Nanobody substitutions against L-dopachrome isomerase from Cyanophyceae

Target sequence: MPLIKVKTSVSTPEKSQIESLLKVLSAKLAQHTGKPESYVMKAFEAEVPMTFAGTTEPVCYLEIKSVGTMKPEQTKAMSQDFCQEINQFLNVPKNRIYIDSLHL

Starting nanobody, numbered sequentially along the chain: QVQLVESGGGVVQAGGSLRLSCAASGSGFSIYSMAWYRQAPGNVRRLVAAIRVASGATNYEDSVRGRFTISRDNAENTVSLQMNSLKPEDTAIYYCNVISKNRSTGRWYKSWGQGTQVTVSS

All structures and outcomes here are computed predictions, and none has been checked by experiment.

The first step is S33->L in the binder's CDR1, where serine hydrogen-bonds to target N91. Does this substitution weaken predicted binding?

Result: Yes, the binder is predicted to be weaker, and the starting design remains the reference, the best so far. The variant cannot be placed reliably on the target. Leucine is bulkier and has no hydroxyl, so it probably cannot replace serine as a partner for the amide of N91.

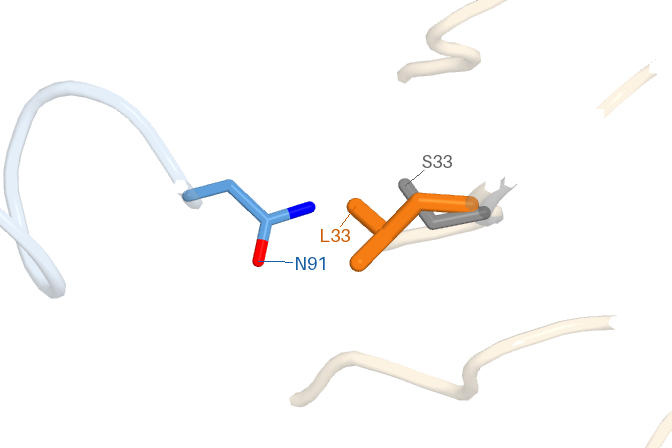
S33->L overlaid on the reference pose near target N91, with the old side chain gray, the new one orange and target residues blue. In every panel, a dashed line is a polar contact in that particular model; the text goes by what most predictions agree on, which may be fewer bonds.

Binder W108, in CDR3, lies against target V10, T56, E57 and P58, hydrogen-bonds to the T56 backbone and pairs backbone to backbone with S11. If the reference acquires W108->Y, which way does modelled binding move?

Result: Upward, in the prediction, and this becomes the reference. Tyrosine keeps the packing and the S11 pairing but gives up the T56 hydrogen bond, while neighboring binder Y109 comes to rest on S11. The smaller ring may let the loop settle more comfortably.

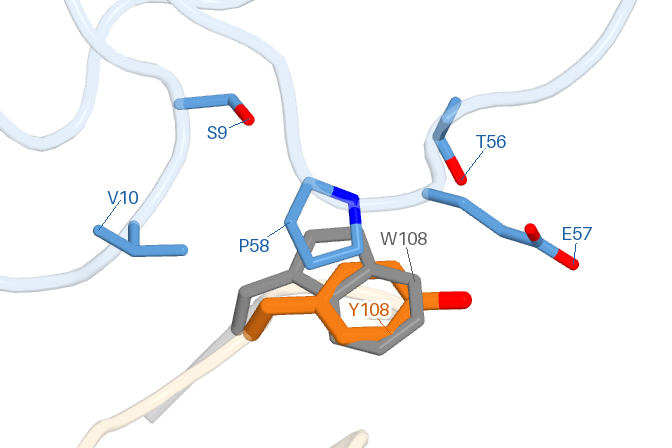
W108->Y beside target S9, V10, T56, E57 and P58.

Binder Y108 now covers that patch of target V10, T56, E57 and P58. Does Y108->N improve predicted binding?

Result: No, it is predicted to be far worse, and tyrosine stays. No dependable binding arrangement emerges. A short polar amide probably offers too little surface to cover the valine and proline.

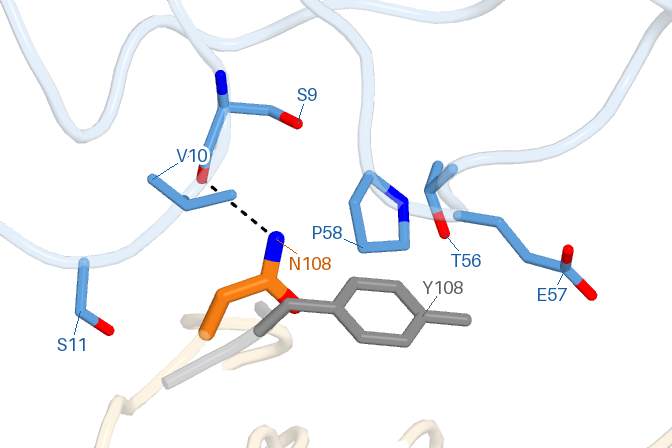
Y108->N among target S9, V10, S11, T56, E57 and P58.

Binder K110, in CDR3, hydrogen-bonds to the backbone of target F89 and L90, and through its own backbone to S11. Would K110->R make a weaker binder in the model?

Result: Not weaker; it is predicted to be far stronger, and R110 joins Y108 in the reference. Arginine keeps the bonds to S11 and F89, and trades the L90 hydrogen bond for packing against V10 and L90. Its broad, flat guanidinium group plausibly fills this space better while still donating to backbone carbonyls.

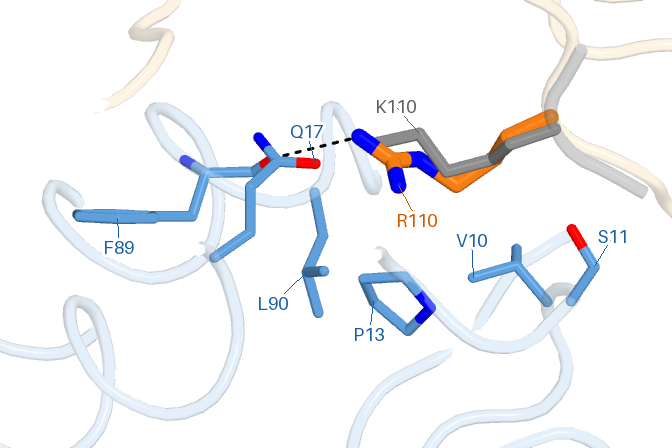
K110->R with target V10, S11, P13, Q17, F89 and L90.

With R110 in place, binder Y108 touches target V10, E57 and P58 and pairs with the S11 backbone. Where does Y108->W take predicted binding?

Result: Downward, most likely, so the reference is unchanged. Tryptophan adds packing and a backbone hydrogen bond at T56, but binder Y109 loses its contact with S11. This mirrors the earlier exchange and suggests that the larger ring carries a cost for the neighboring loop.

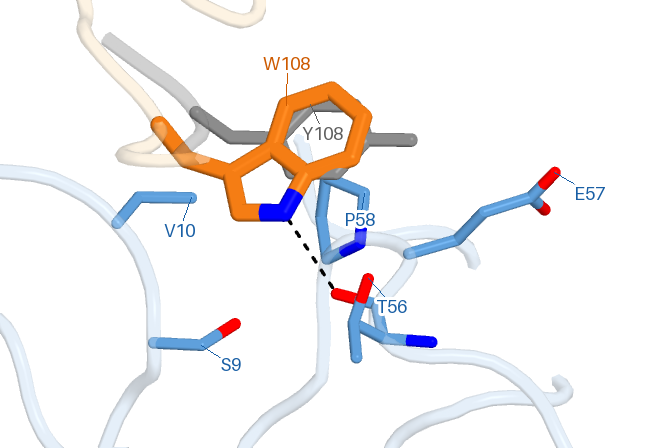
Y108->W beside target S9, V10, T56, E57 and P58.

Binder R107, in CDR3, only grazes target E47 and P49. Is R107->W a predicted improvement?

Result: No, computed binding is worse, and arginine stays. Tryptophan does lie against P49, but that evidently does not pay for what is lost. One candidate is electrostatic attraction to E47, with which R107 forms a salt bridge in the starting design.

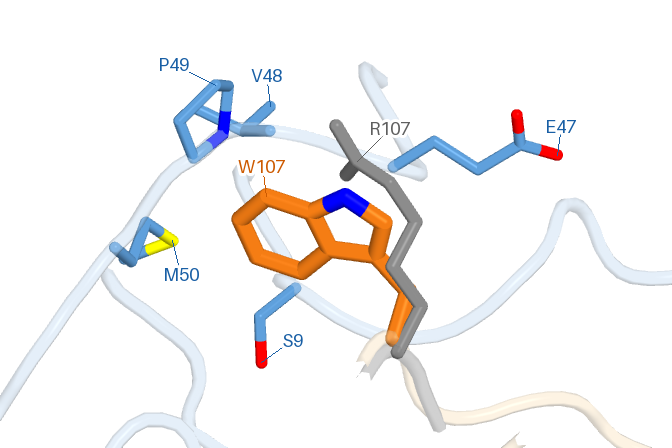
R107->W near target S9, E47, V48, P49 and M50.

Binder Y32, in CDR1, rests on target E57 and P58. Does Y32->L leave the binder weaker in the prediction?

Result: Yes, predicted binding is far weaker, and the substitution is dropped. The model finds no convincing placement for this variant. Aromatic rings stack well against proline, and a branched leucine may be unable to supply that flat face.

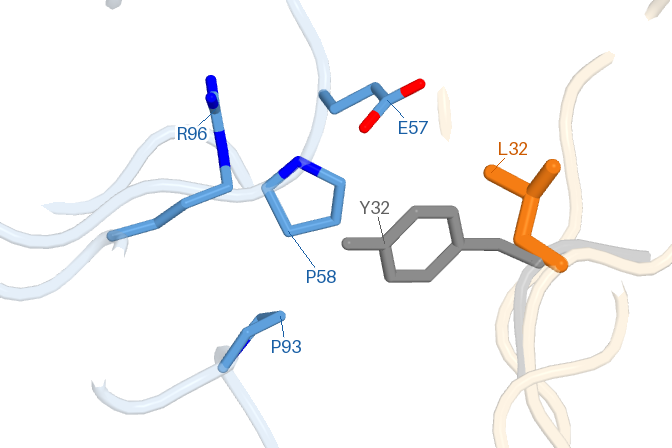
Y32->L overlaid on the reference pose, with target E57, P58, P93 and R96.

Binder R110 packs against target V10 and L90 and hydrogen-bonds to S11 and the F89 backbone. Suppose the reference takes R110->E: which way does modelled binding go?

Result: Steeply downward in the prediction, so arginine is kept. The complex has no trustworthy pose. Lysine and arginine can both donate hydrogen bonds to backbone carbonyls, whereas glutamate would present negative oxygens to them, a likely mismatch.

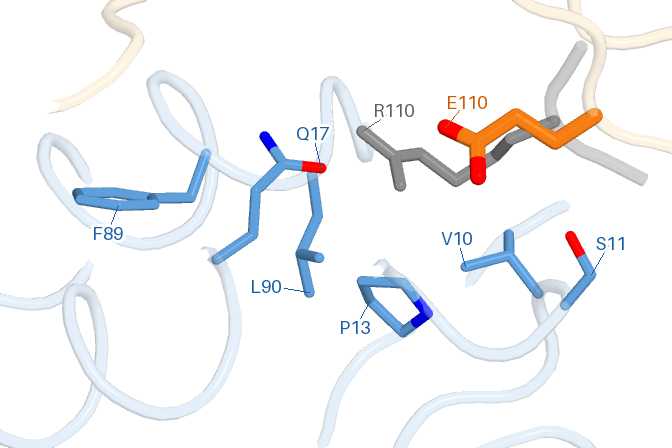
R110->E overlaid on the reference pose, with target V10, S11, P13, Q17, F89 and L90.

Binder R107 still sits at the fringe of target E47 and P49. Does R107->V help predicted binding?

Result: No, it is predicted to be far worse and is discarded. The variant's position on the target is uncertain, and arginine's faint contacts do not explain so large a loss. Both replacements remove the positive charge, and beta-branched valine may also disturb the shape of CDR3.

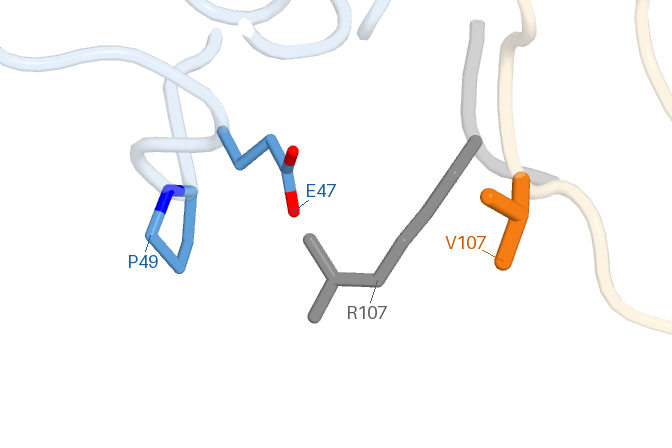
R107->V overlaid on the reference pose, near target E47 and P49.

Binder N97, at the base of CDR3, has no consistent contact with the target. Would N97->Q weaken predicted binding?

Result: Not weaker; stronger, in fact, according to the model. The reference now carries Q97, Y108 and R110. Glutamine hydrogen-bonds to target N91, probably because its extra methylene brings the amide within reach. Elsewhere, binder V44 gains packing on S16, the backbone of binder R45 bonds to Q17, and R110 bonds to the S11 backbone.

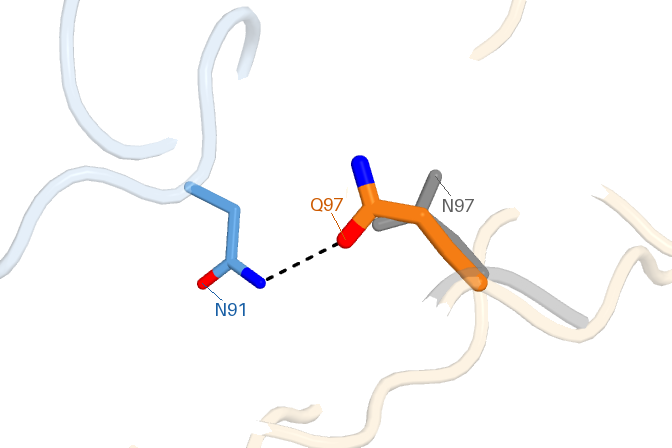
N97->Q next to target N91.

In this reference, binder Y108 lies on target V10, T56, E57 and P58 and pairs with S11. With Q97 present, which way does Y108->W move predicted binding?

Result: Downward again in the model, and tyrosine stays. Tryptophan keeps those contacts and adds its hydrogen bond to the T56 backbone, so the contacts alone do not explain the loss. The preference for tyrosine holds in each background tried, a reminder that an extra hydrogen bond need not make a better design.

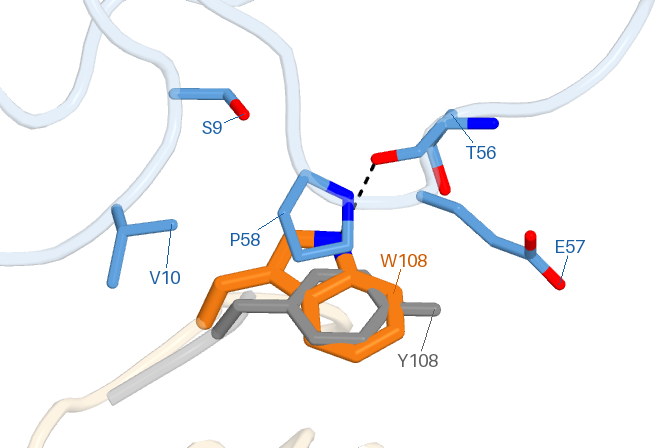
Y108->W in the Q97 background, beside target S9, V10, T56, E57 and P58.

Binder I99, in CDR3, packs against target N91. Does I99->T improve modelled binding?

Result: No, the prediction is far worse, and isoleucine is retained. Threonine leaves N91 and only brushes P58. Binder R110 gains a bond to the F89 backbone, but binder Y37 loses its packing on N91, V44 leaves S16, and R45 loses its bond to Q17. Isoleucine's nonpolar bulk seems to support the fit around N91, with effects reaching the framework.

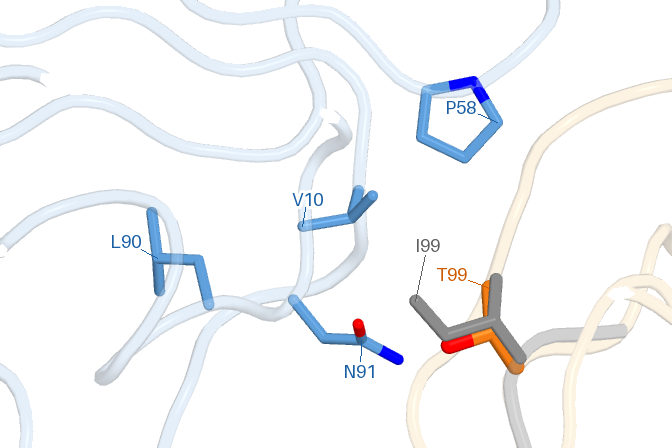
I99->T with target V10, P58, L90 and N91.

Binder Y32 now spans target E57, P58 and P93. Is the binder predicted to be weaker with Y32->D?

Result: Yes, modelled binding is weaker, so Y32 stays. Aspartate touches only P58, although binder R52 gains hydrogen bonds to N91 and its backbone. A negative charge near E57 may be unwelcome, but neutral leucine also loses here, which makes the missing ring the likelier shared cause.

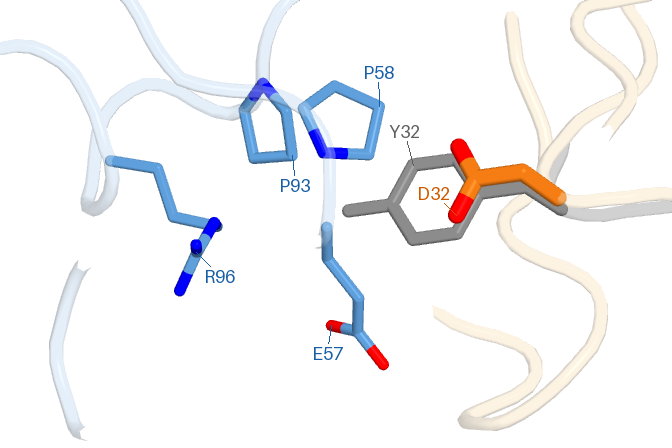
Y32->D with target E57, P58, P93 and R96.

Binder Y108 shares target E57 and P58 with binder Y32, besides touching V10, T56 and S11. If the reference acquires Y108->Q, where does predicted binding go?

Result: Far downward in the model, and the substitution is rejected. Glutamine makes only a glancing contact with S11, and Y32 comes away from E57, P58 and P93. Binder R52 moves onto P58, while binder N59 bonds to N91 and R110 to S11, without making up the loss. The ring at 108 apparently helps keep Y32 seated too.

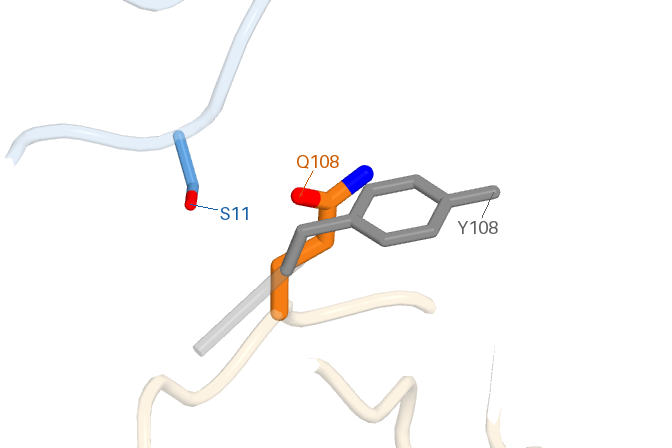
Y108->Q near target S11, with the earlier binder overlaid on the new pose.

The ring of binder Y108 remains on target V10, T56, E57 and P58. Does Y108->D improve predicted binding?

Result: No, it is computed to be far worse, and the reference stands. No credible pose is found. Like asparagine, aspartate is probably too small and polar for this patch, and its charge could also repel E57.

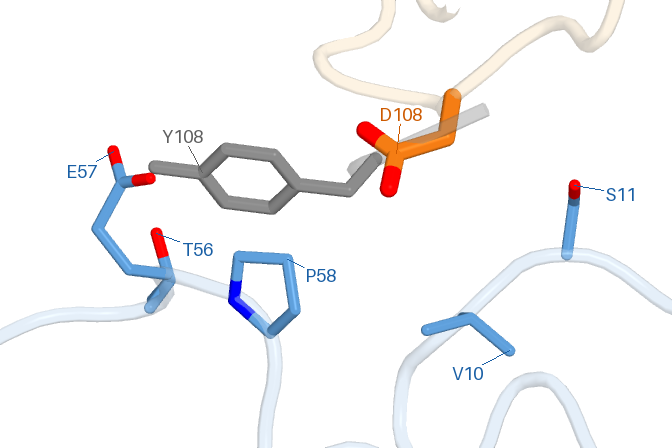
Y108->D among target V10, S11, T56, E57 and P58.

Binder Y108 combines that packing with a backbone pairing to target S11. Would Y108->E give a weaker binder in the model?

Result: Yes, far weaker by prediction, so tyrosine remains. The binder shifts, and glutamate lies against S11, hydrogen-bonding to its side chain and backbone. As with glutamine, Y32 loses E57, P58 and P93, while binder R52, N59 and R110 make the same new contacts. Since neutral and acidic replacements both fare badly, loss of the aromatic surface probably matters more than charge.

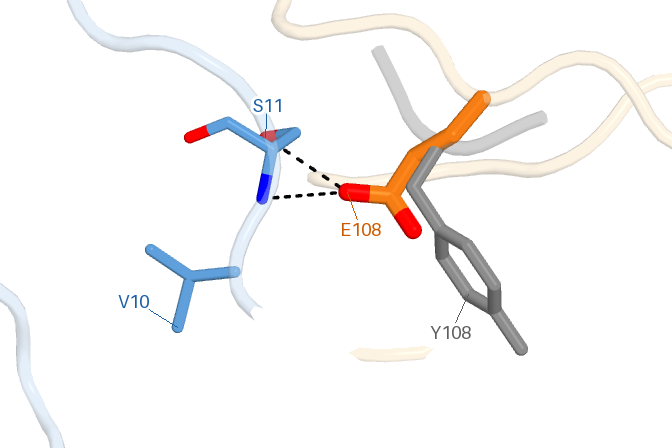
Y108->E near target V10 and S11, with the earlier binder overlaid on the new pose.

Binder R52, in CDR2, forms a salt bridge with target E57. In which direction does R52->N move modelled binding?

Result: Downward, most likely, and arginine is kept. Asparagine makes no lasting contact with the target, presumably because it lacks both the reach and the positive charge to engage E57.

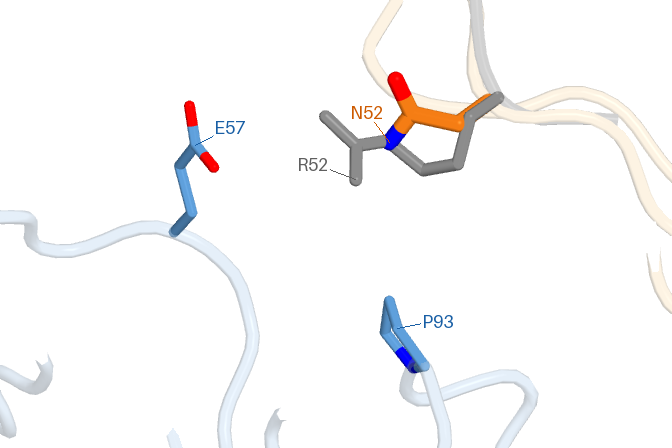
R52->N near target E57 and P93.

The best design overall carries W108->Y + K110->R + N97->Q. It is predicted to bind far better than the starting nanobody, with moderate confidence in the modelled interface.

Final sequence: QVQLVESGGGVVQAGGSLRLSCAASGSGFSIYSMAWYRQAPGNVRRLVAAIRVASGATNYEDSVRGRFTISRDNAENTVSLQMNSLKPEDTAIYYCQVISKNRSTGRYYRSWGQGTQVTVSS

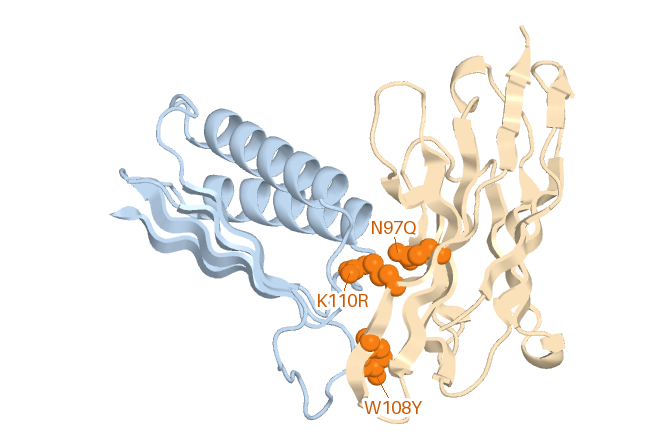
The final complex, with the target pale blue, the binder pale orange and side chains that differ from the start as orange spheres.

What does this target want from a binder? The predictions favor aromatic rings on the loop around target P58: tyrosine at binder 108, ahead of tryptophan, covering V10, T56, E57 and P58, and tyrosine at 32, extending to P93. They favor arginine at 110, between target V10, S11 and L90, and at 52, opposite E57. Arginine is also preferred at 107, despite its marginal contacts. Around target N91 they favor a small hydroxyl at binder 33, an amide with glutamine's reach at 97, and isoleucine's nonpolar bulk at 99.

Binder framework residues Y37, V44, R45, R46 and L47 also meet the target in the model, mainly around E14 to S20 and E85 to N91, and N59 in CDR2 bonds to N87, but no step tests these positions. The predictions argue against nonaromatic side chains at 32 and 108, an acid at 110, leucine at 33, threonine at 99, and giving up the arginines at 52 and 107.